Engineer: The binder covers a mostly helical surface of the target, a Marinobacter lysozyme inhibitor LprI N-terminal domain-containing protein.

Target sequence: MKGFLVSLLAISFLPATQAGSLNETTQHLTRAIQDQVTTSLWEGRCSRPEALRLHANCFVNPNGVALWEMAGPEREKWKPVAIQEKIRLQREYKKNVEVAKEKGKMTAHEYKLNQQMCDFWKQQTKSQKQQRKIAEHCGDGTNR

Starting minibinder: MSELIEIAENALSEIDGITKIEFFESPSLLFVFFQADDMFLLLVINKKNLEVKVYRFKPNLSDEEKEEIKEEMMEEIEEEEEEEEEE

Predicted starting complex, target first:
């Protein structure tokens, strides 16, 4: 009885392959779409500064392989490490948010001061110090 | 054409987090715009050879920016394909 279930699964595989030249094309296209879209999504998610705090799948092992790229035993090996690192980063983020809230009232004044210091250093004679101070206070052109 | 759209829609439905799927067609291409998280994406399927390409745009685009991107990308990709086919 149980041997029939195993044999039926094998027989089912054979008829699907025989009937499926159009079905095989559909499966290939479906797989290509899913593989490329999933890869693009995780590349996008993992390219963010906060990636690992939000997604354990963005953990990169010492060989440079991300958890979302792993399968089977390799994934099971690294998954606990990735989760622990995610939790560590979440704790650090919560601490940093509390510190930022304590400095919230000062942040607007510090931002305005940075803009003033940016303008000041842009007017100075070119030097390595001047360039470093411009990079420190002016940012990448954003005022946020 | 409706079969290709159905295949694309079914394929995307199995991926968590995909929303706002829109389809556009030209004679040779199927364009599929969609969102995932704060990202905007474009899936392009060549109807003749079934090649697949995916483009990912910067996050947090406004609705106006998305509409501009849809028009521009479809025009650019159509032009590139016409040059390659040499019709």
């Amino acid at each position: 009885m149980k041997g029939f279930l195993v044999s039926l699964l094998a027989i089912s595989f054979l008829p699907a392959t025989q009937a499926g030249s159009l079905n095989e094309t559909t499966q290939h296209l479906t797989r290509a779409i899913q593989d490329q879209v999933t890869t693009s999504l995780w590349e996008g998610r993992c390219s963010r500064p906060e990636a690992l705090r939000l997604h354990a799948n963005c953990f990169v092992n010492p060989n440079g392989v991300a958890l979302w790229e792993m399968a089977g035993p390799e994934r099971e090996k690294w998954k606990p490490v990735a989760i622990q690192e995610k939790i560590r980063l979440q704790r650090e983020y919560k601490k940093n948010v509390e510190v930022a809230k304590e400095k919230g009232k000062m942040t607007a004044h510090e931002y305005k001061l940075n803009q003033q210091m940016c303008d000041f250093w842009k007017q100075q004679t070119k030097s390595q110090k001047q360039q470093r101070k411009i990079a420190e206070h002016c940012g990448d052109g954003t005022n946020r | 054409m409706s079969e290709l759209i159905e295949i694309a829609e079914n394929a995307l439905s199995e991926i968590d987090g995909i929303t706002k799927i829109e389809f556009f067609e030209s004679p040779s291409l199927l364009f599929v715009f969609f969102q995932a998280d704060d990202m905007f994406l474009l899936l392009v399927i060549n109807k003749k050879n079934l090649e697949v390409k995916v483009y990912r745009f910067k996050p947090n685009l406004s609705d106006e920016e998305k509409e501009e991107i849809k028009e521009e990308m479809m025009e650019e990709i159509e032009e590139e394909e016409e040059e390659e086919e040499e019709e």

What lies on that surface?

Analyst: Hydrophobic side chains run between polar ones, from target L29 through I33 and V37 to L41, with R45 and R48 beyond. The binder meets them with its first helix, sheet and loops. All structures and binding changes here are computed predictions, not observations.

Engineer: What do the binder substitutions A11Q and V52N do?

Analyst: The modelled interface deteriorates sharply. A11 in helix 1 and V52 in strand 4 both rest against target I33, and their backbones hydrogen-bond to target Q34 and Q36 respectively. Polar amides probably fit badly here, but the variant cannot be placed reliably, so its contacts are unknown.

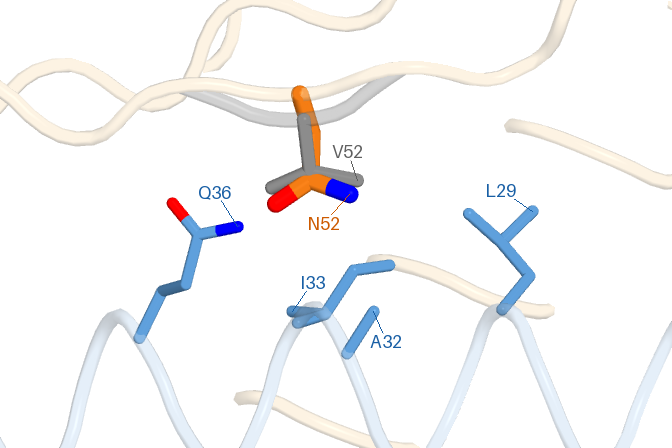
V52N beside target L29, A32, I33 and Q36 on the earlier pose, with the old side chain gray, the new orange and target residues blue. Here and below, any dashes link polar atoms that lie close in one sampled model; the text counts only contacts that most of the models share.

Engineer: And E14A with A36L?

Analyst: That design ranks worse. Alanine in helix 1 cannot make E14's hydrogen bond to target Q34. In strand 2, L36 touches target L41 as alanine did, but the binder's own L41 loses that contact, possibly through crowding.

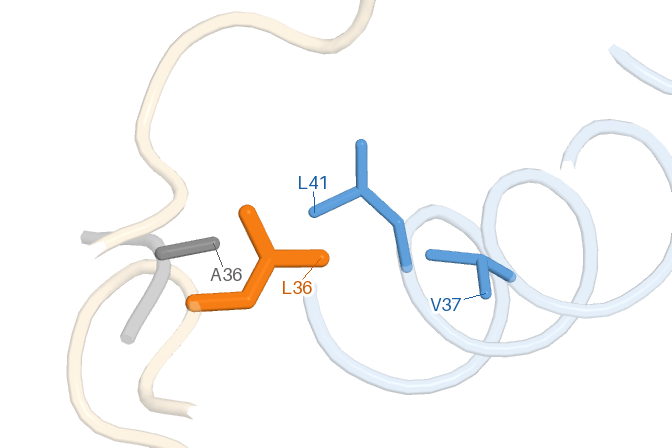
A36L with target V37 and L41.

Engineer: How about S26T and L41F?

Analyst: Predicted binding is improved, and this becomes the parent sequence. Position 26 in strand 1 has no stable target contact either way. In strand 3, leucine touched only target L41, whereas phenylalanine also covers target S40. The broader ring may explain the gain, though it is not isolated, and the pose moves, costing some packing by binder A36, M39 and L43.

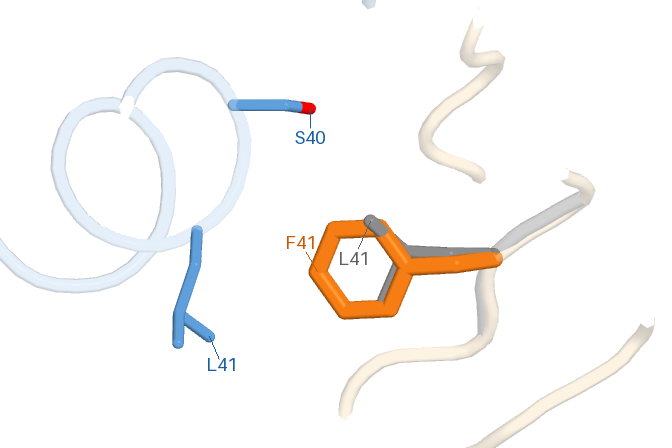
L41F with target S40 and L41, the old binder overlaid on the new pose.

Engineer: What about E9L, F24Y and E76K?

Analyst: The modelled interface improves, so all three join the parent sequence. They sit in helix 1, strand 1 and helix 2, without lasting target contacts before or after. Binder L50 gains packing against target L29, but any effect is presumably indirect.

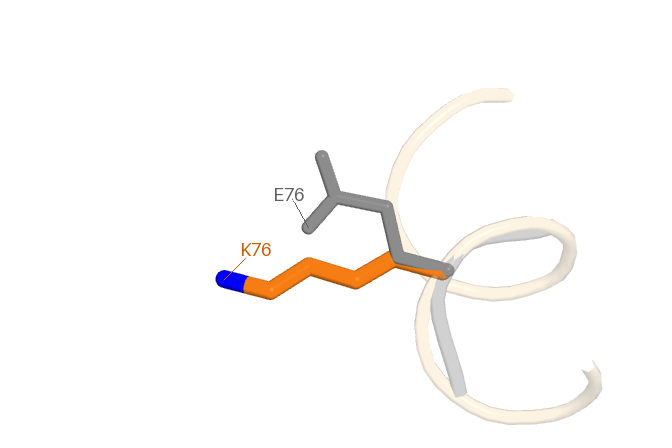
E76K, with no target residue close enough to show.

Engineer: And N10H, D16P and E86A?

Analyst: Predicted binding is unchanged, and the parent stays. H10 in helix 1 newly grazes target T30, loop position 16 brushes target L41 and R45 with either residue, and position 86 in helix 2 stays clear. The pose shifts and binder L50 leaves target L29 without evident cost.

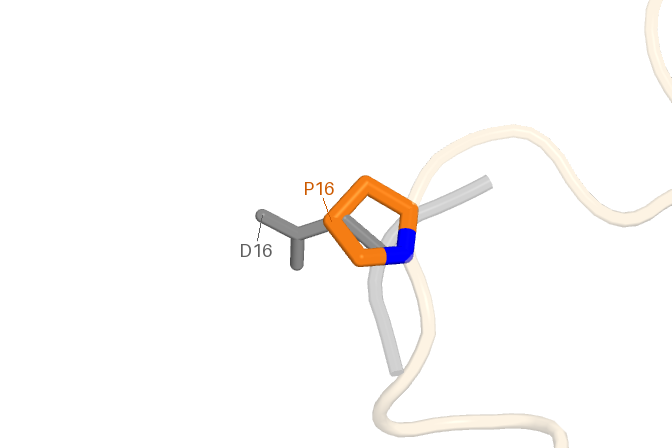
D16P, with no target residue near enough to draw.

Engineer: What happens with L29V and E86A?

Analyst: The pair is predicted to be neutral. Neither binder position 29, in strand 2, nor 86 engages the target. Binder V52 picks up target A32 while L50 loses its contact.

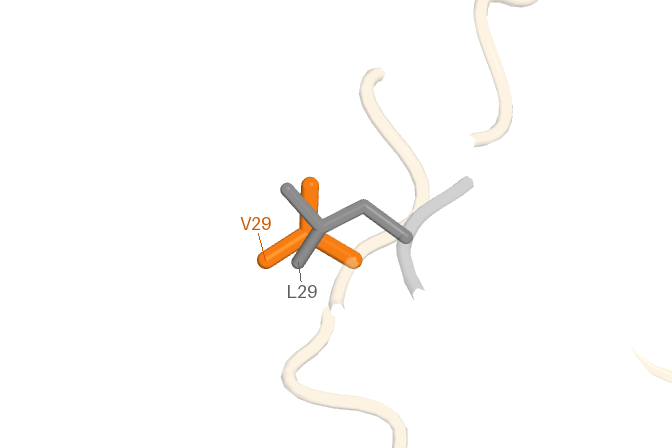
L29V, with no target residue in drawing range.

Engineer: How do E14D, D37S and P59F fare?

Analyst: They give what is expected to be a weaker binder. D14 keeps the hydrogen bond to target Q34, and loop residue F59 lies against target R48 as proline did. Uncharged serine, however, forfeits loop residue D37's salt bridge to target R45, a likely cost, and the pose moves.

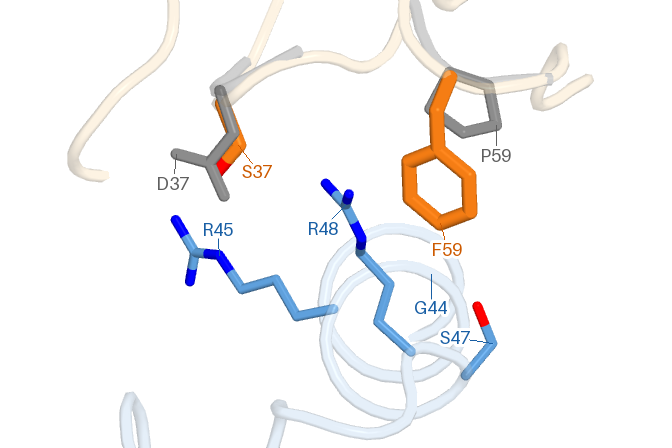
P59F and D37S with target G44, R45, S47 and R48.

Engineer: And D38W, I45W and P59Q?

Analyst: Predicted binding is reduced. Loop residue D38's salt bridge to target R48 gives way to tryptophan packing on R45 and R48, while Q59 loses proline's contact with R48. In strand 3, W45 keeps target I33 and adds L29, and in the shifted pose binder D16 gains a backbone hydrogen bond to target R45. These additions apparently cannot offset the losses.

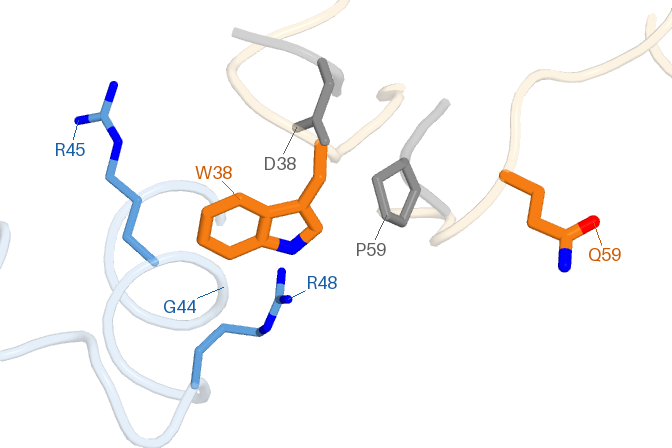
D38W and P59Q with target G44, R45 and R48.

Engineer: What about just N10H and D16P?

Analyst: The design ranks level with the parent, as it did with E86A included. Position 10 has no steady contact here, and position 16 still only skims target L41 and R45. Both seem peripheral.

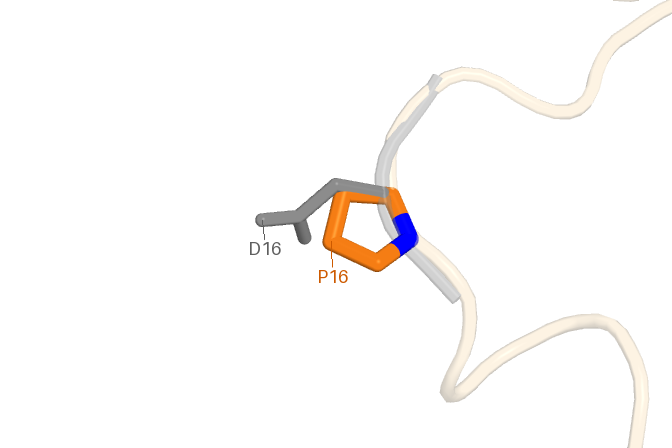
D16P, without any target residue close enough to appear.

Engineer: What follows from D37L and F41E?

Analyst: The design ranks far worse. L37 touches target R45 but cannot pair with its charge. E41 hydrogen-bonds to target S40, yet gives up the ring's packing on S40 and L41. The pose shifts, and binder M39 and L50 lose contacts. Swapping polar and hydrophobic character probably mismatches both sites.

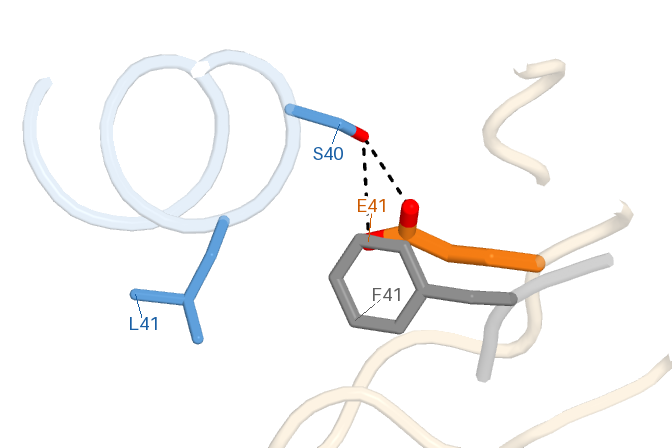
F41E with target S40 and L41.

Engineer: And N10W, I15S and R56N?

Analyst: They are predicted to be strongly deleterious. W10 only grazes the target. Small, polar serine loses loop residue I15's packing on target Q34 and V37. In strand 4, R56 hydrogen-bonded to the backbone of target S40 and lay against G44, which the shorter asparagine hardly reaches. The pose moves, and binder A11 loses target Q34, though I7 and D16 gain contacts.

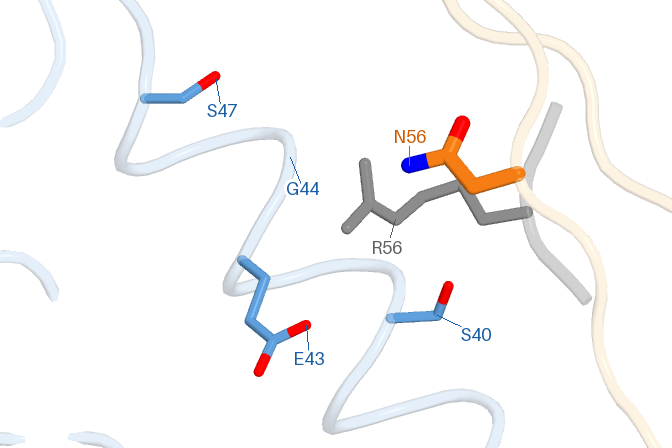
R56N with target S40, E43, G44 and S47.

Engineer: How about L43M, K53Y and R56E?

Analyst: The modelled interface deteriorates. M43 in strand 3 retains leucine's packing on target I33, while Y53 in strand 4 drops a faint contact with target Q36. In the shifted pose, E56 loses arginine's hold on target S40 and G44. Glutamate's side chain cannot donate that hydrogen bond, which may account for the decline.

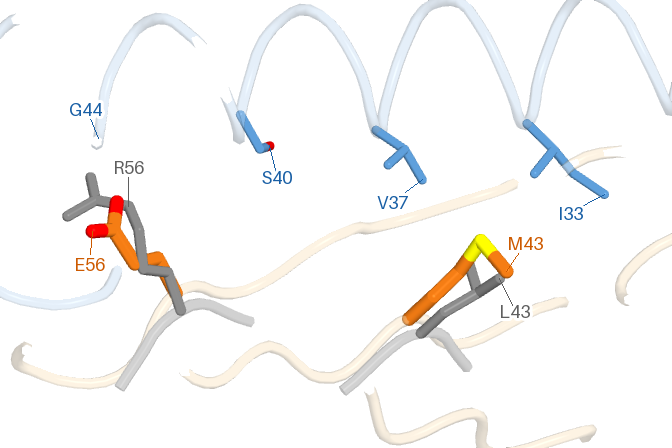
R56E and L43M with target I33, V37, S40 and G44.

Engineer: And L29V, E75A and E85D?

Analyst: Predicted binding is essentially unchanged. These strand 2 and helix 2 positions stay off the interface. The pose shifts, and again binder V52 gains target A32 as L50 loses target L29.

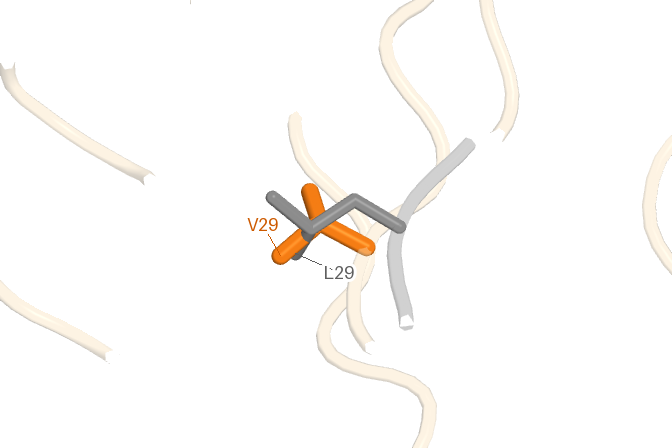
L29V, with no target residue near enough to include.

Engineer: What do E14R and L43Y do?

Analyst: A much weaker binder is expected. Oppositely charged R14 loses glutamate's hydrogen bond to target Q34, and binder L50 loses its contact. Y43 still meets target I33, but its bulk and hydroxyl may suit that hydrophobic spot poorly. Either substitution could dominate.

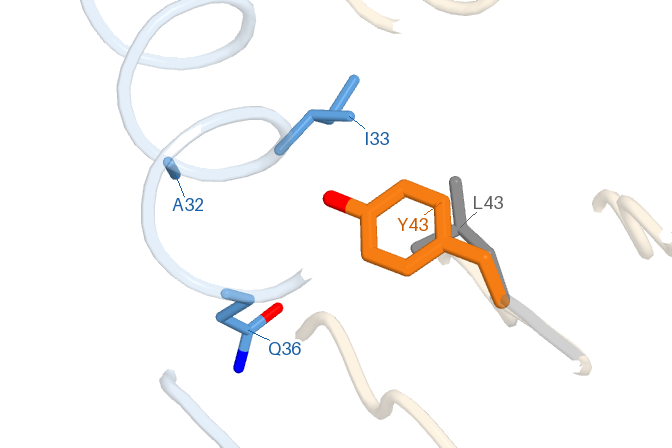
L43Y with target A32, I33 and Q36.

Engineer: What about A8L and N60M?

Analyst: This design ranks worse. L8 in helix 1 presses against target I33, which alanine only brushed, while loop position 60 loses a slight contact with target R48. The contacts give no clear explanation, though the shifted pose could reflect crowding by leucine.

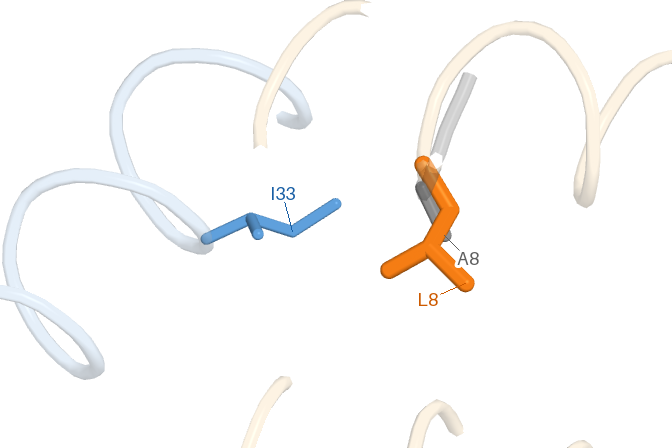
A8L with target I33.

Engineer: And I15Q with M39V?

Analyst: Predicted binding is reduced. Q15 trades isoleucine's packing on target Q34 and V37 for target L41. In strand 3, the shorter V39 loses methionine's contact with target G44 and merely grazes R48. Binder A11 again loses target Q34, as with I15S, suggesting that isoleucine helps seat helix 1.

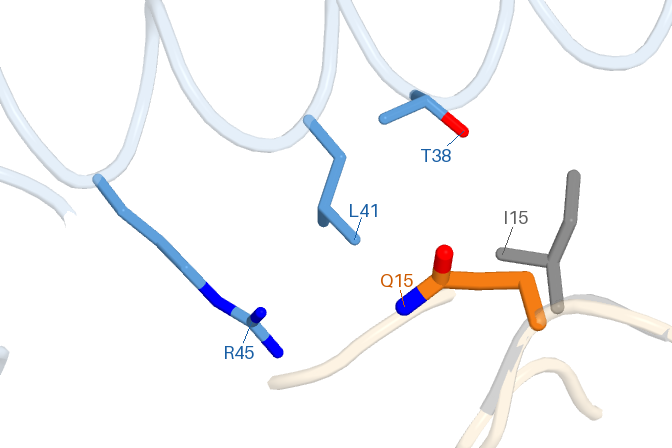
I15Q with target T38, L41 and R45.

Engineer: Which design is best overall?

Analyst: The one carrying S26T, L41F, E9L, F24Y and E76K. It ranks better than the start, and its modelled interface is confident.

Final sequence: MSELIEIALNALSEIDGITKIEFYETPSLLFVFFQADDMFFLLVINKKNLEVKVYRFKPNLSDEEKEEIKEEMMEKIEEEEEEEEEE

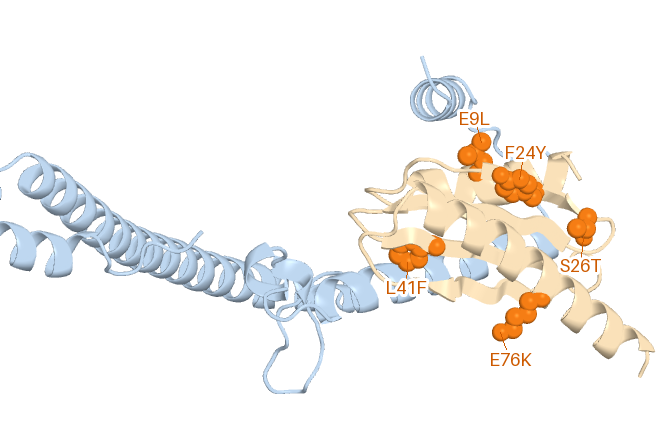
The final complex, with the target pale blue, the binder pale orange and the changed side chains as orange spheres.

Engineer: So what does this target want from a binder?

Analyst: The predictions favor a hydrophobic center with polar anchors, although grouped substitutions leave individual roles uncertain. Binder A11, L43, I45 and V52 surround target I33, while L12, I15, F34 and V54 cover target V37. An aromatic ring at binder position 41 appears to suit target S40 and L41.

Around these, the favored binder keeps E14 for target Q34, D37 and D38 for target R45 and R48, R56 for the backbone of target S40, and P59 against target R48. The predictions argue against trading those charges for bulk, putting polar residues at binder positions 11, 15, 41 or 52, and crowding target I33.